Q: How can a small helical protein grip a surface where exposed aromatic and aliphatic side chains lie among charged and polar groups? That is the problem posed by this site on virB7, a putative type IV secretion system lipoprotein from Bacteroidales.

The target sequence is: MKKLIAILVLAIALTACQESYEKAVDDYVKQNFNDPESYECVELGKPQEYTIVLYAMEQVRAKGRAEGWSADSIFNKTMEIRPYFESLGSNPDSVLFRFVEHTYRANNAMGAKVLHKEKWYLNDDLTAITRIEPQ

The starting minibinder is: NDIPPENLFDVFLIDRIQKIIKKLKEKGDLETAKRAEEALKEGRKTGDYMKAIQKVVQFVDMDIINEAFLEASDDMEELVKKLKQ

A model of the two together, with the target as the first chain:
Amino acid sequence: MKKLIAILVLAIALTACQESYEKAVDDYVKQNFNDPESYECVELGKPQEYTIVLYAMEQVRAKGRAEGWSADSIFNKTMEIRPYFESLGSNPDSVLFRFVEHTYRANNAMGAKVLHKEKWYLNDDLTAITRIEPQ
Amino acid sequence: NDIPPENLFDVFLIDRIQKIIKKLKEKGDLETAKRAEEALKEGRKTGDYMKAIQKVVQFVDMDIINEAFLEASDDMEELVKKLKQ
């Protein structure tokens, strides 16, 4: 009796090891892919956080590159971002986006297996995929 | 009923959400604009404006979010005056 209960608990624990973001990925594949059965995960990263400070810094860099700012100007403007948000009263570690890096193969509409390297964005609870961007 | 912004960061967040809503309406995406308005309304009820923008960015096209965050902001003190009106 005790050994059977311990074996069952271990089996339940092993089957419950899937993290919510892993389930969100699998559910998205099942619900949205042309050929879900062709899906082959190559690598699924752990969730990463993109703070509002890091996001704003990257927007300043992208603007500077598009507008032809010097490297020094881009650096100086970027380094002003964290102090600016702190002066507003922000927690600089406030998370704006969450995502995983996802490398996988799946068939396209023509039946050819294609390699994808993408960022898959998650909701705050890590339970659903909200957008996908090519890397 | 509404909880006012606690600090200038909340004022900044409200301003960015309002800019996102404006851009959505200009593109004719009224359904998404309504969802964003509801998220902001919830933020006003709870006082959690960071949660409000976190919700909004989950369903708005990234281009619109990027444009809203890059728009020049008015002086923060002017934004506070506008929000108190």

A: It has to cover the greasy patches without stranding polar groups. Every structure and outcome here is computed, not measured.

Q: The starting design is the running best. Rate Met50Lys + Asn66Asp as a change to its binding.

A: Very harmful, by prediction. Binder Met50 lies against target Ser94 and Leu96, while binder Asn66 hydrogen-bonds to target Tyr55 and touches Gln59. The variant has no reliable placement, so its contacts are unknown. Putting charges at these sites may be costly, but the edits cannot be separated.

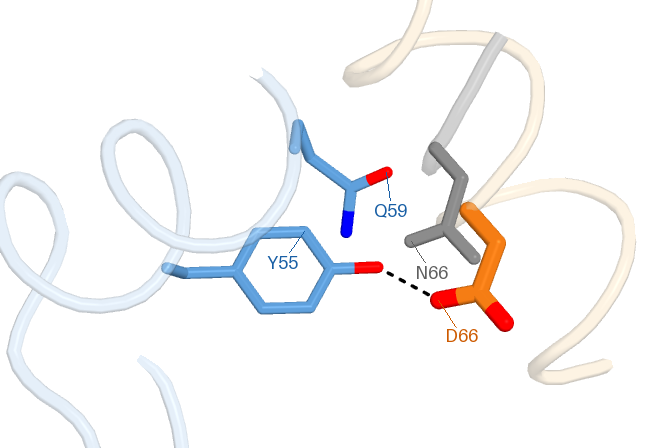
Asn66Asp near target Tyr55 and Gln59, with the old side chain gray, the new one orange and target residues blue. Throughout, dashed lines are the polar contacts of just the one model drawn; the description keeps to bonds found in a majority of the models.

Q: Does Phe9Trp + Met50Thr gain or lose affinity?

A: It is predicted to lose affinity. In the binder's first helix, Trp9 keeps the phenylalanine's contacts with target Ile52, Phe85, Leu88 and Ser90. The short Thr50 leaves target Leu96 and only grazes Ser94, and binder Lys51 loses its salt bridge to target Asp124. Reduced nonpolar cover is a plausible cause.

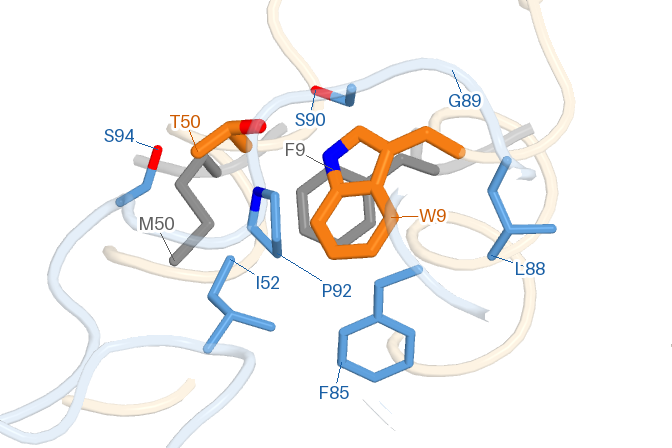
Phe9Trp + Met50Thr with target Ile52, Phe85, Leu88 and Ser94.

Q: Can Gln58Met + Val60Asp be regarded as beneficial?

A: No, it is modelled as strongly detrimental. Binder Met58 keeps target Thr130 but gives up Asn123. In the adjoining binder loop, Asp60 loses the backbone hydrogen bond that valine makes to target Arg131, and no salt bridge replaces it. Binder Met62 and Ile65 also lose aromatic partners, suggesting that the whole segment sits less well.

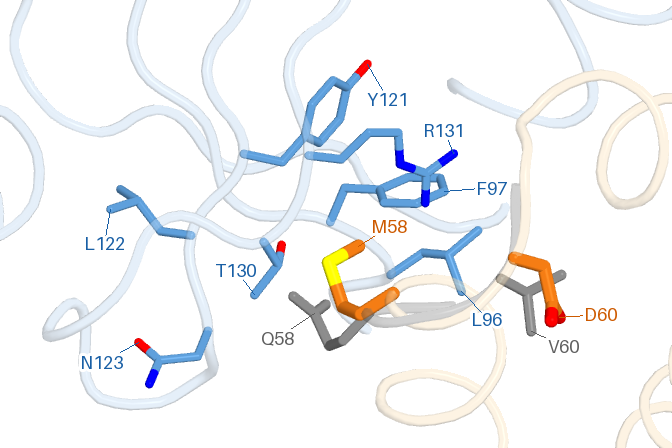
Gln58Met + Val60Asp near target Asn123, Thr130 and Arg131.

Q: State whether Ser73Phe + Met76Ile is favourable or unfavourable.

A: Favourable in the prediction, and it becomes the running best. In the binder's fourth helix, Ser73 has no lasting contact, whereas Phe73 reaches target Ala56, Val60, Ile81 and Phe85. Binder position 76 shifts from target Leu88 to Ile81 and Tyr84, and binder Glu77 gains a salt bridge to target Lys77. Burying more hydrophobic surface may explain the gain, which belongs to the pair.

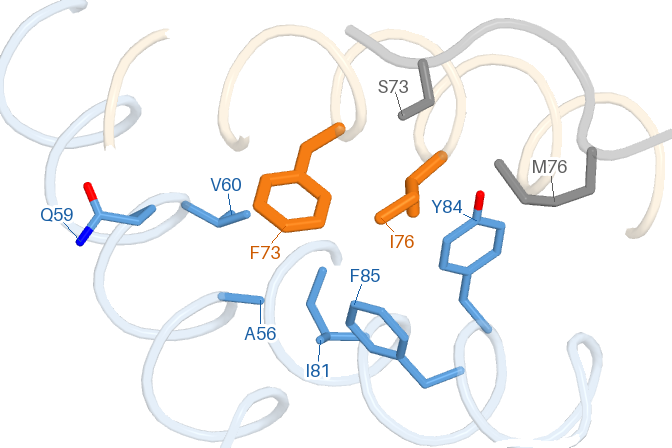
Ser73Phe + Met76Ile, with the old binder laid onto the new pose, near target Ala56, Val60, Ile81, Tyr84 and Phe85.

Q: How does Asn7Thr + Gln54Glu rate on that background?

A: Most likely very harmful. Binder Thr7 loses asparagine's hydrogen bond to the backbone of target Gly89. Binder Gln54 bonds to the backbone of target Val95, but Glu54 drops that bond and puts a negative charge near target Asp124. Repulsion probably contributes.

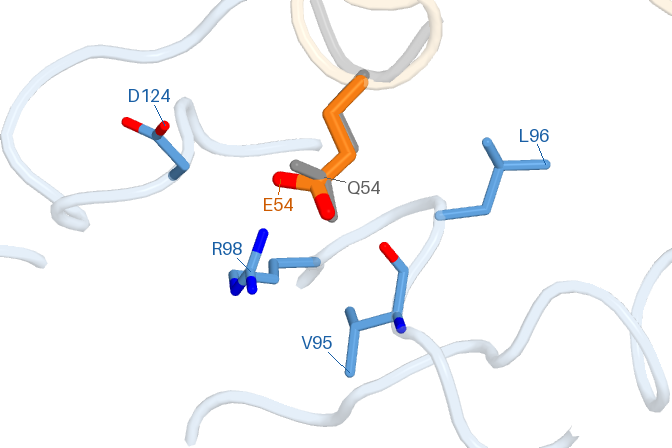
Gln54Glu near target Val95 and Asp124.

Q: Is affinity gained or lost with Ile76Thr + Glu77Thr?

A: Neither, as computed. Binder Thr76 withdraws from target Ile81 and Tyr84, and binder Thr77 cannot keep the salt bridge to target Lys77. These contacts seem dispensable, but the running best stays.

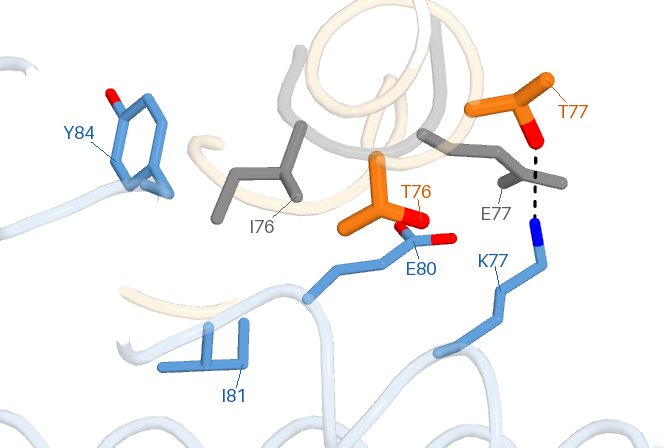
Ile76Thr + Glu77Thr near target Lys77, Ile81 and Tyr84.

Q: Does Phe9Tyr + Phe69Leu help engage the target?

A: No, it is expected to be detrimental. Both binder positions lose target Ile52. Tyr9 retains target Phe85, Leu88 and Ser90, while Leu69 keeps Tyr55 and adds Ala56. The added hydroxyl or the missing ring could each impair the hydrophobic fit.

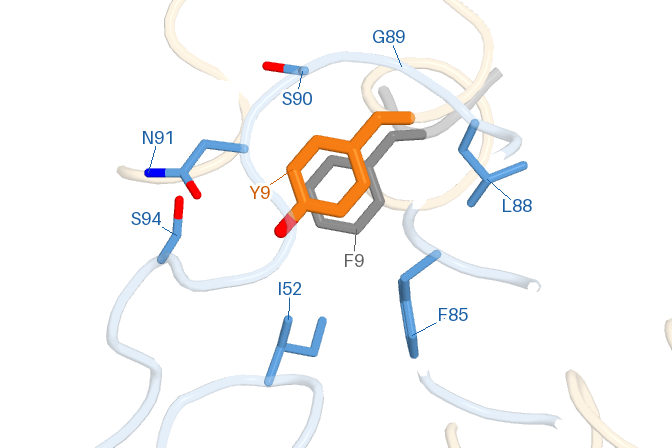
Phe9Tyr near target Ile52, Phe85, Leu88 and Ser90.

Q: Is Arg16Trp + Met62Phe favourable or unfavourable?

A: It is predicted to be favourable and becomes the running best. In the binder's first helix, Arg16 makes no consistent contact, but Trp16 rests against target Ile52, Tyr55 and Leu96. Binder Phe62 keeps methionine's partners, target Phe97, Tyr121 and Arg131, and adds Glu133. Broad rings plausibly cover these surfaces better, even though binder Phe12 loses its hold on target Phe85 and Leu88. Neither edit is tested alone.

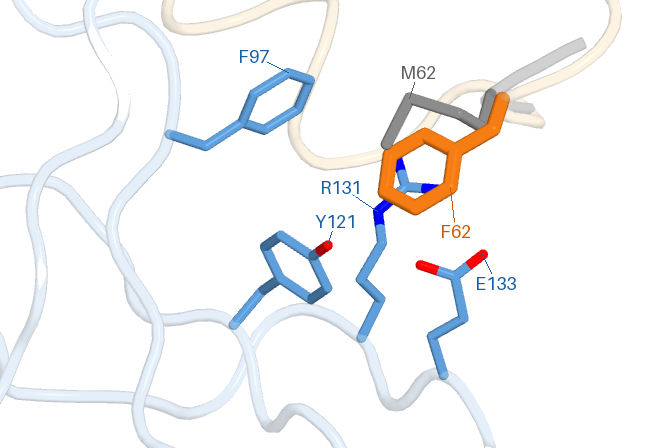
Met62Phe with target Phe97, Tyr121, Arg131 and Glu133.

Q: With those edits carried forward, rate Lys51Tyr + Glu77Ser.

A: Neutral, most likely. In the running best, binder Lys51 pairs with target Asp124, and binder Glu77 with target Lys77. Both salt bridges disappear, while binder Gln58 gains a hydrogen bond to Asp124. Water competes for exposed charges, which may be why these pairs count for little.

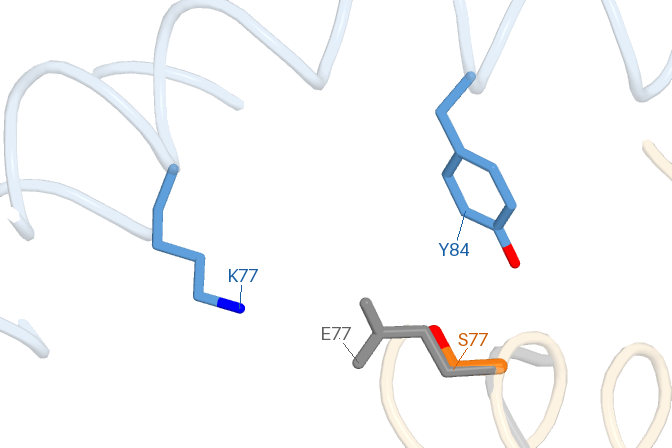
Glu77Ser near target Lys77 and Tyr84.

Q: Which way does affinity move with Phe69Leu + Ile76Met?

A: Down, in the prediction. Binder Leu69 keeps target Tyr55, Ala56 and Gln59 but does not reach Phe85 as the ring does. Binder Met76 retains target Leu88, isoleucine's current partner, and adds Tyr84. Both variants containing Leu69 fare worse, which suggests a preference for the ring without isolating it.

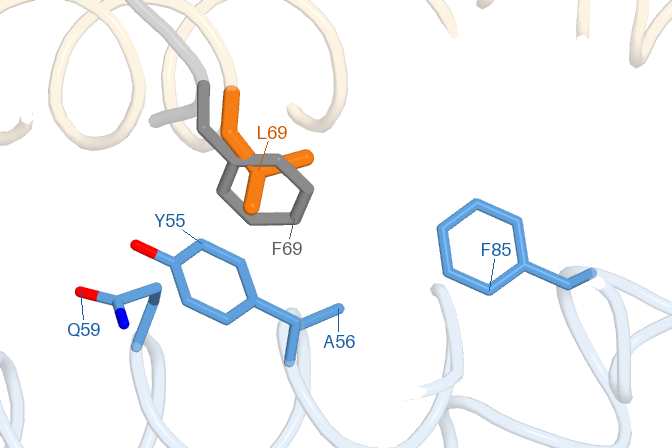
Phe69Leu with target Tyr55, Ala56, Gln59 and Phe85.

Q: Can Val60Ile + Phe69Tyr be considered beneficial?

A: No, it is modelled as inconsequential. Binder Ile60 preserves the backbone bond to target Arg131, and binder Tyr69 keeps all the phenylalanine's partners. Conserving shape and nonpolar character seems sufficient, although binder Leu70 slips off target Gln59 and Lys63.

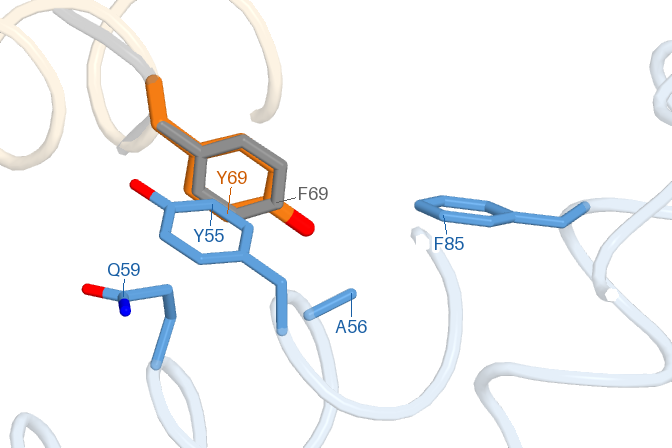
Phe69Tyr with target Tyr55, Ala56, Gln59 and Phe85.

Q: State how Phe9Trp + Ile65Phe affects binding.

A: It looks neutral in the prediction. Binder Trp9 adds target Ile52 to its existing partners. Binder Phe65 meets target Tyr55 and Leu96, where isoleucine only skims Tyr55 and Arg131. Binder Trp16 loses Leu96, however, so the rings may merely redistribute coverage. Tolerance of Trp9 here points to Met50Thr in the earlier loss, though the background differs.

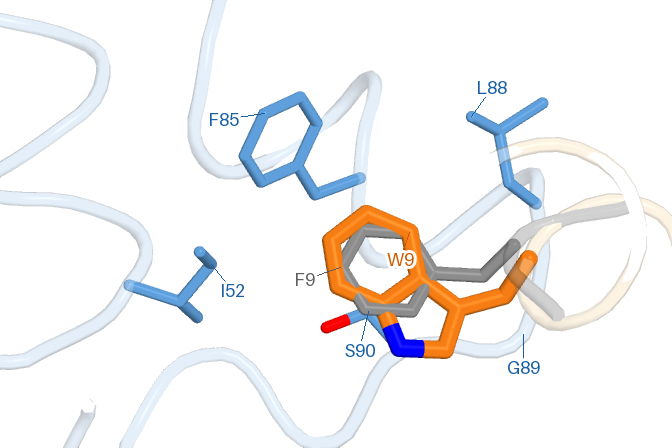
Phe9Trp with target Ile52, Phe85, Leu88, Gly89 and Ser90.

Q: How would you rate Asn7Thr + Phe12Met?

A: Probably neutral. Binder Thr7 still touches target Gly89, without the hydrogen bond, and binder Met12 sits closer to target Phe85 than phenylalanine does. Since Thr7 is tolerated here, Gln54Glu is the likelier cause of their large joint loss.

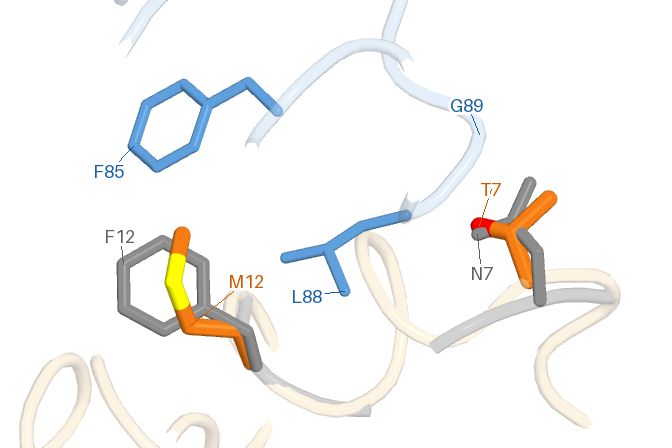
Asn7Thr + Phe12Met near target Phe85, Leu88 and Gly89.

Q: Does Ile65Ala + Phe73Arg gain or lose affinity?

A: Neither is predicted. Binder position 65 has little contact before or after. Binder Arg73 abandons the ring's contacts with target Ile81, Tyr84 and Phe85, and just brushes target Val60. The contacts do not explain why this costs so little, and it cautions against crediting Phe73 alone for the earlier gain.

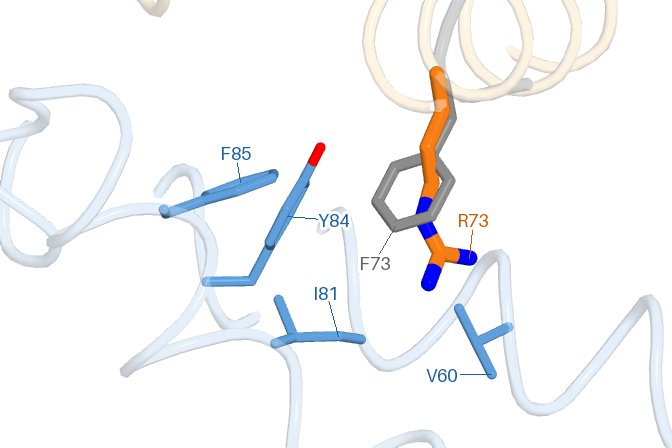
Phe73Arg near target Val60, Ile81, Tyr84 and Phe85.

Q: Is Asn7Gln + Asp61Asn beneficial?

A: No, it is computed to make little difference. Binder Gln7 loses the bond to target Gly89, again apparently dispensable. Binder loop position 61 scarcely meets target Arg131, with or without its charge.

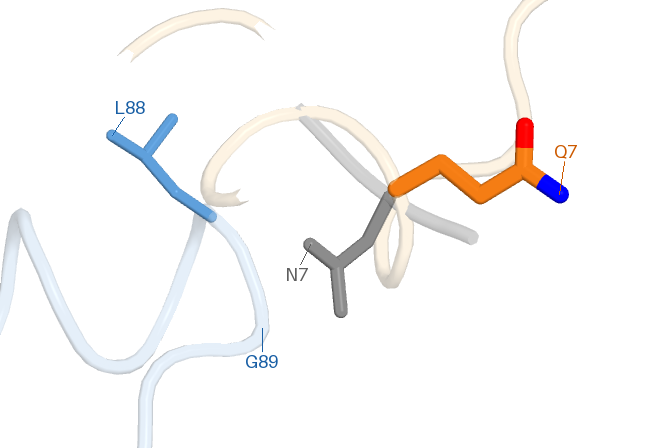
Asn7Gln near target Leu88 and Gly89.

Q: Is Phe73Tyr + Val80Glu favourable or unfavourable?

A: Neither; the prediction looks neutral. Binder Tyr73 keeps target Tyr84 and Phe85 but loses Ile81. Binder Glu80 hydrogen-bonds to target Tyr84, which valine hardly reaches. The changes may offset each other, or both may matter little.

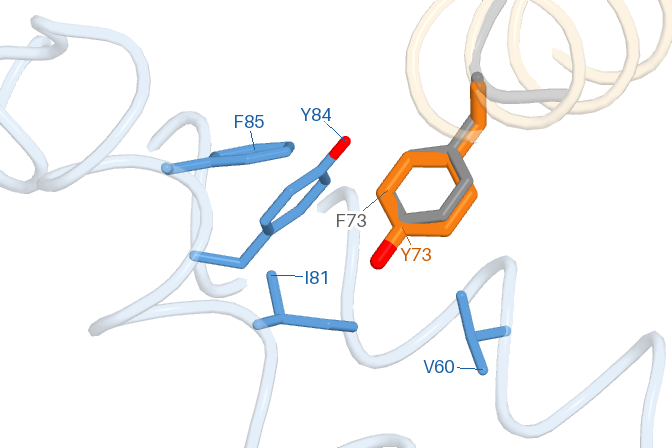
Phe73Tyr + Val80Glu near target Ile81, Tyr84 and Phe85.

Q: Which design is best overall?

A: The one carrying Arg16Trp + Met62Phe + Ser73Phe + Met76Ile. It has a confidently modelled interface and is predicted to bind far better than the start.

Its sequence is: NDIPPENLFDVFLIDWIQKIIKKLKEKGDLETAKRAEEALKEGRKTGDYMKAIQKVVQFVDFDIINEAFLEAFDDIEELVKKLKQ

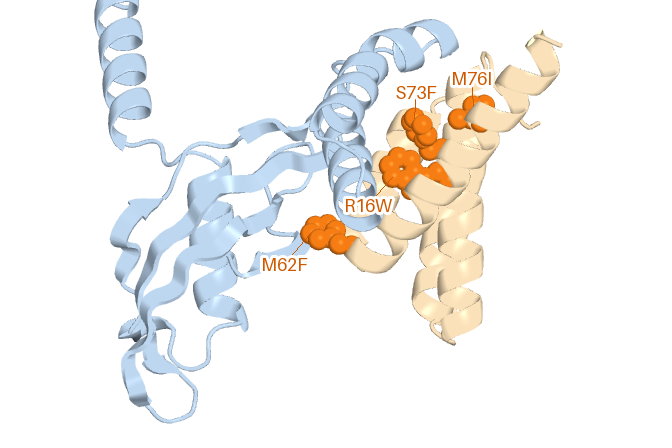
The final complex, with the target pale blue, the binder pale orange and side chains that differ from the start as orange spheres.

Q: What does this target want from a binder?

A: The predictions favour broad hydrophobic coverage. Binder Trp16 covers target Ile52, Tyr55 and Leu96, and binder Phe62 covers target Phe97 and Tyr121. At binder position 9, Phe or Trp suits target Phe85 and Leu88. At binder position 69, Phe or Tyr spans target Tyr55 and Phe85. Binder Met50 supplies a long nonpolar chain beside target Leu96. Binder Phe73 and Ile76 help as a pair, yet each proves replaceable.

They also favour keeping the binder's neutral amides Gln54, Gln58 and Asn66, with Val or Ile at position 60 preserving the backbone bond to target Arg131. The salt bridges and the hydrogen bond from binder Asn7 appear optional. The changes to avoid in the binder are acids at 54, 60 or 66, Lys or Thr at 50, and Leu at 69, though each warning rests on paired edits.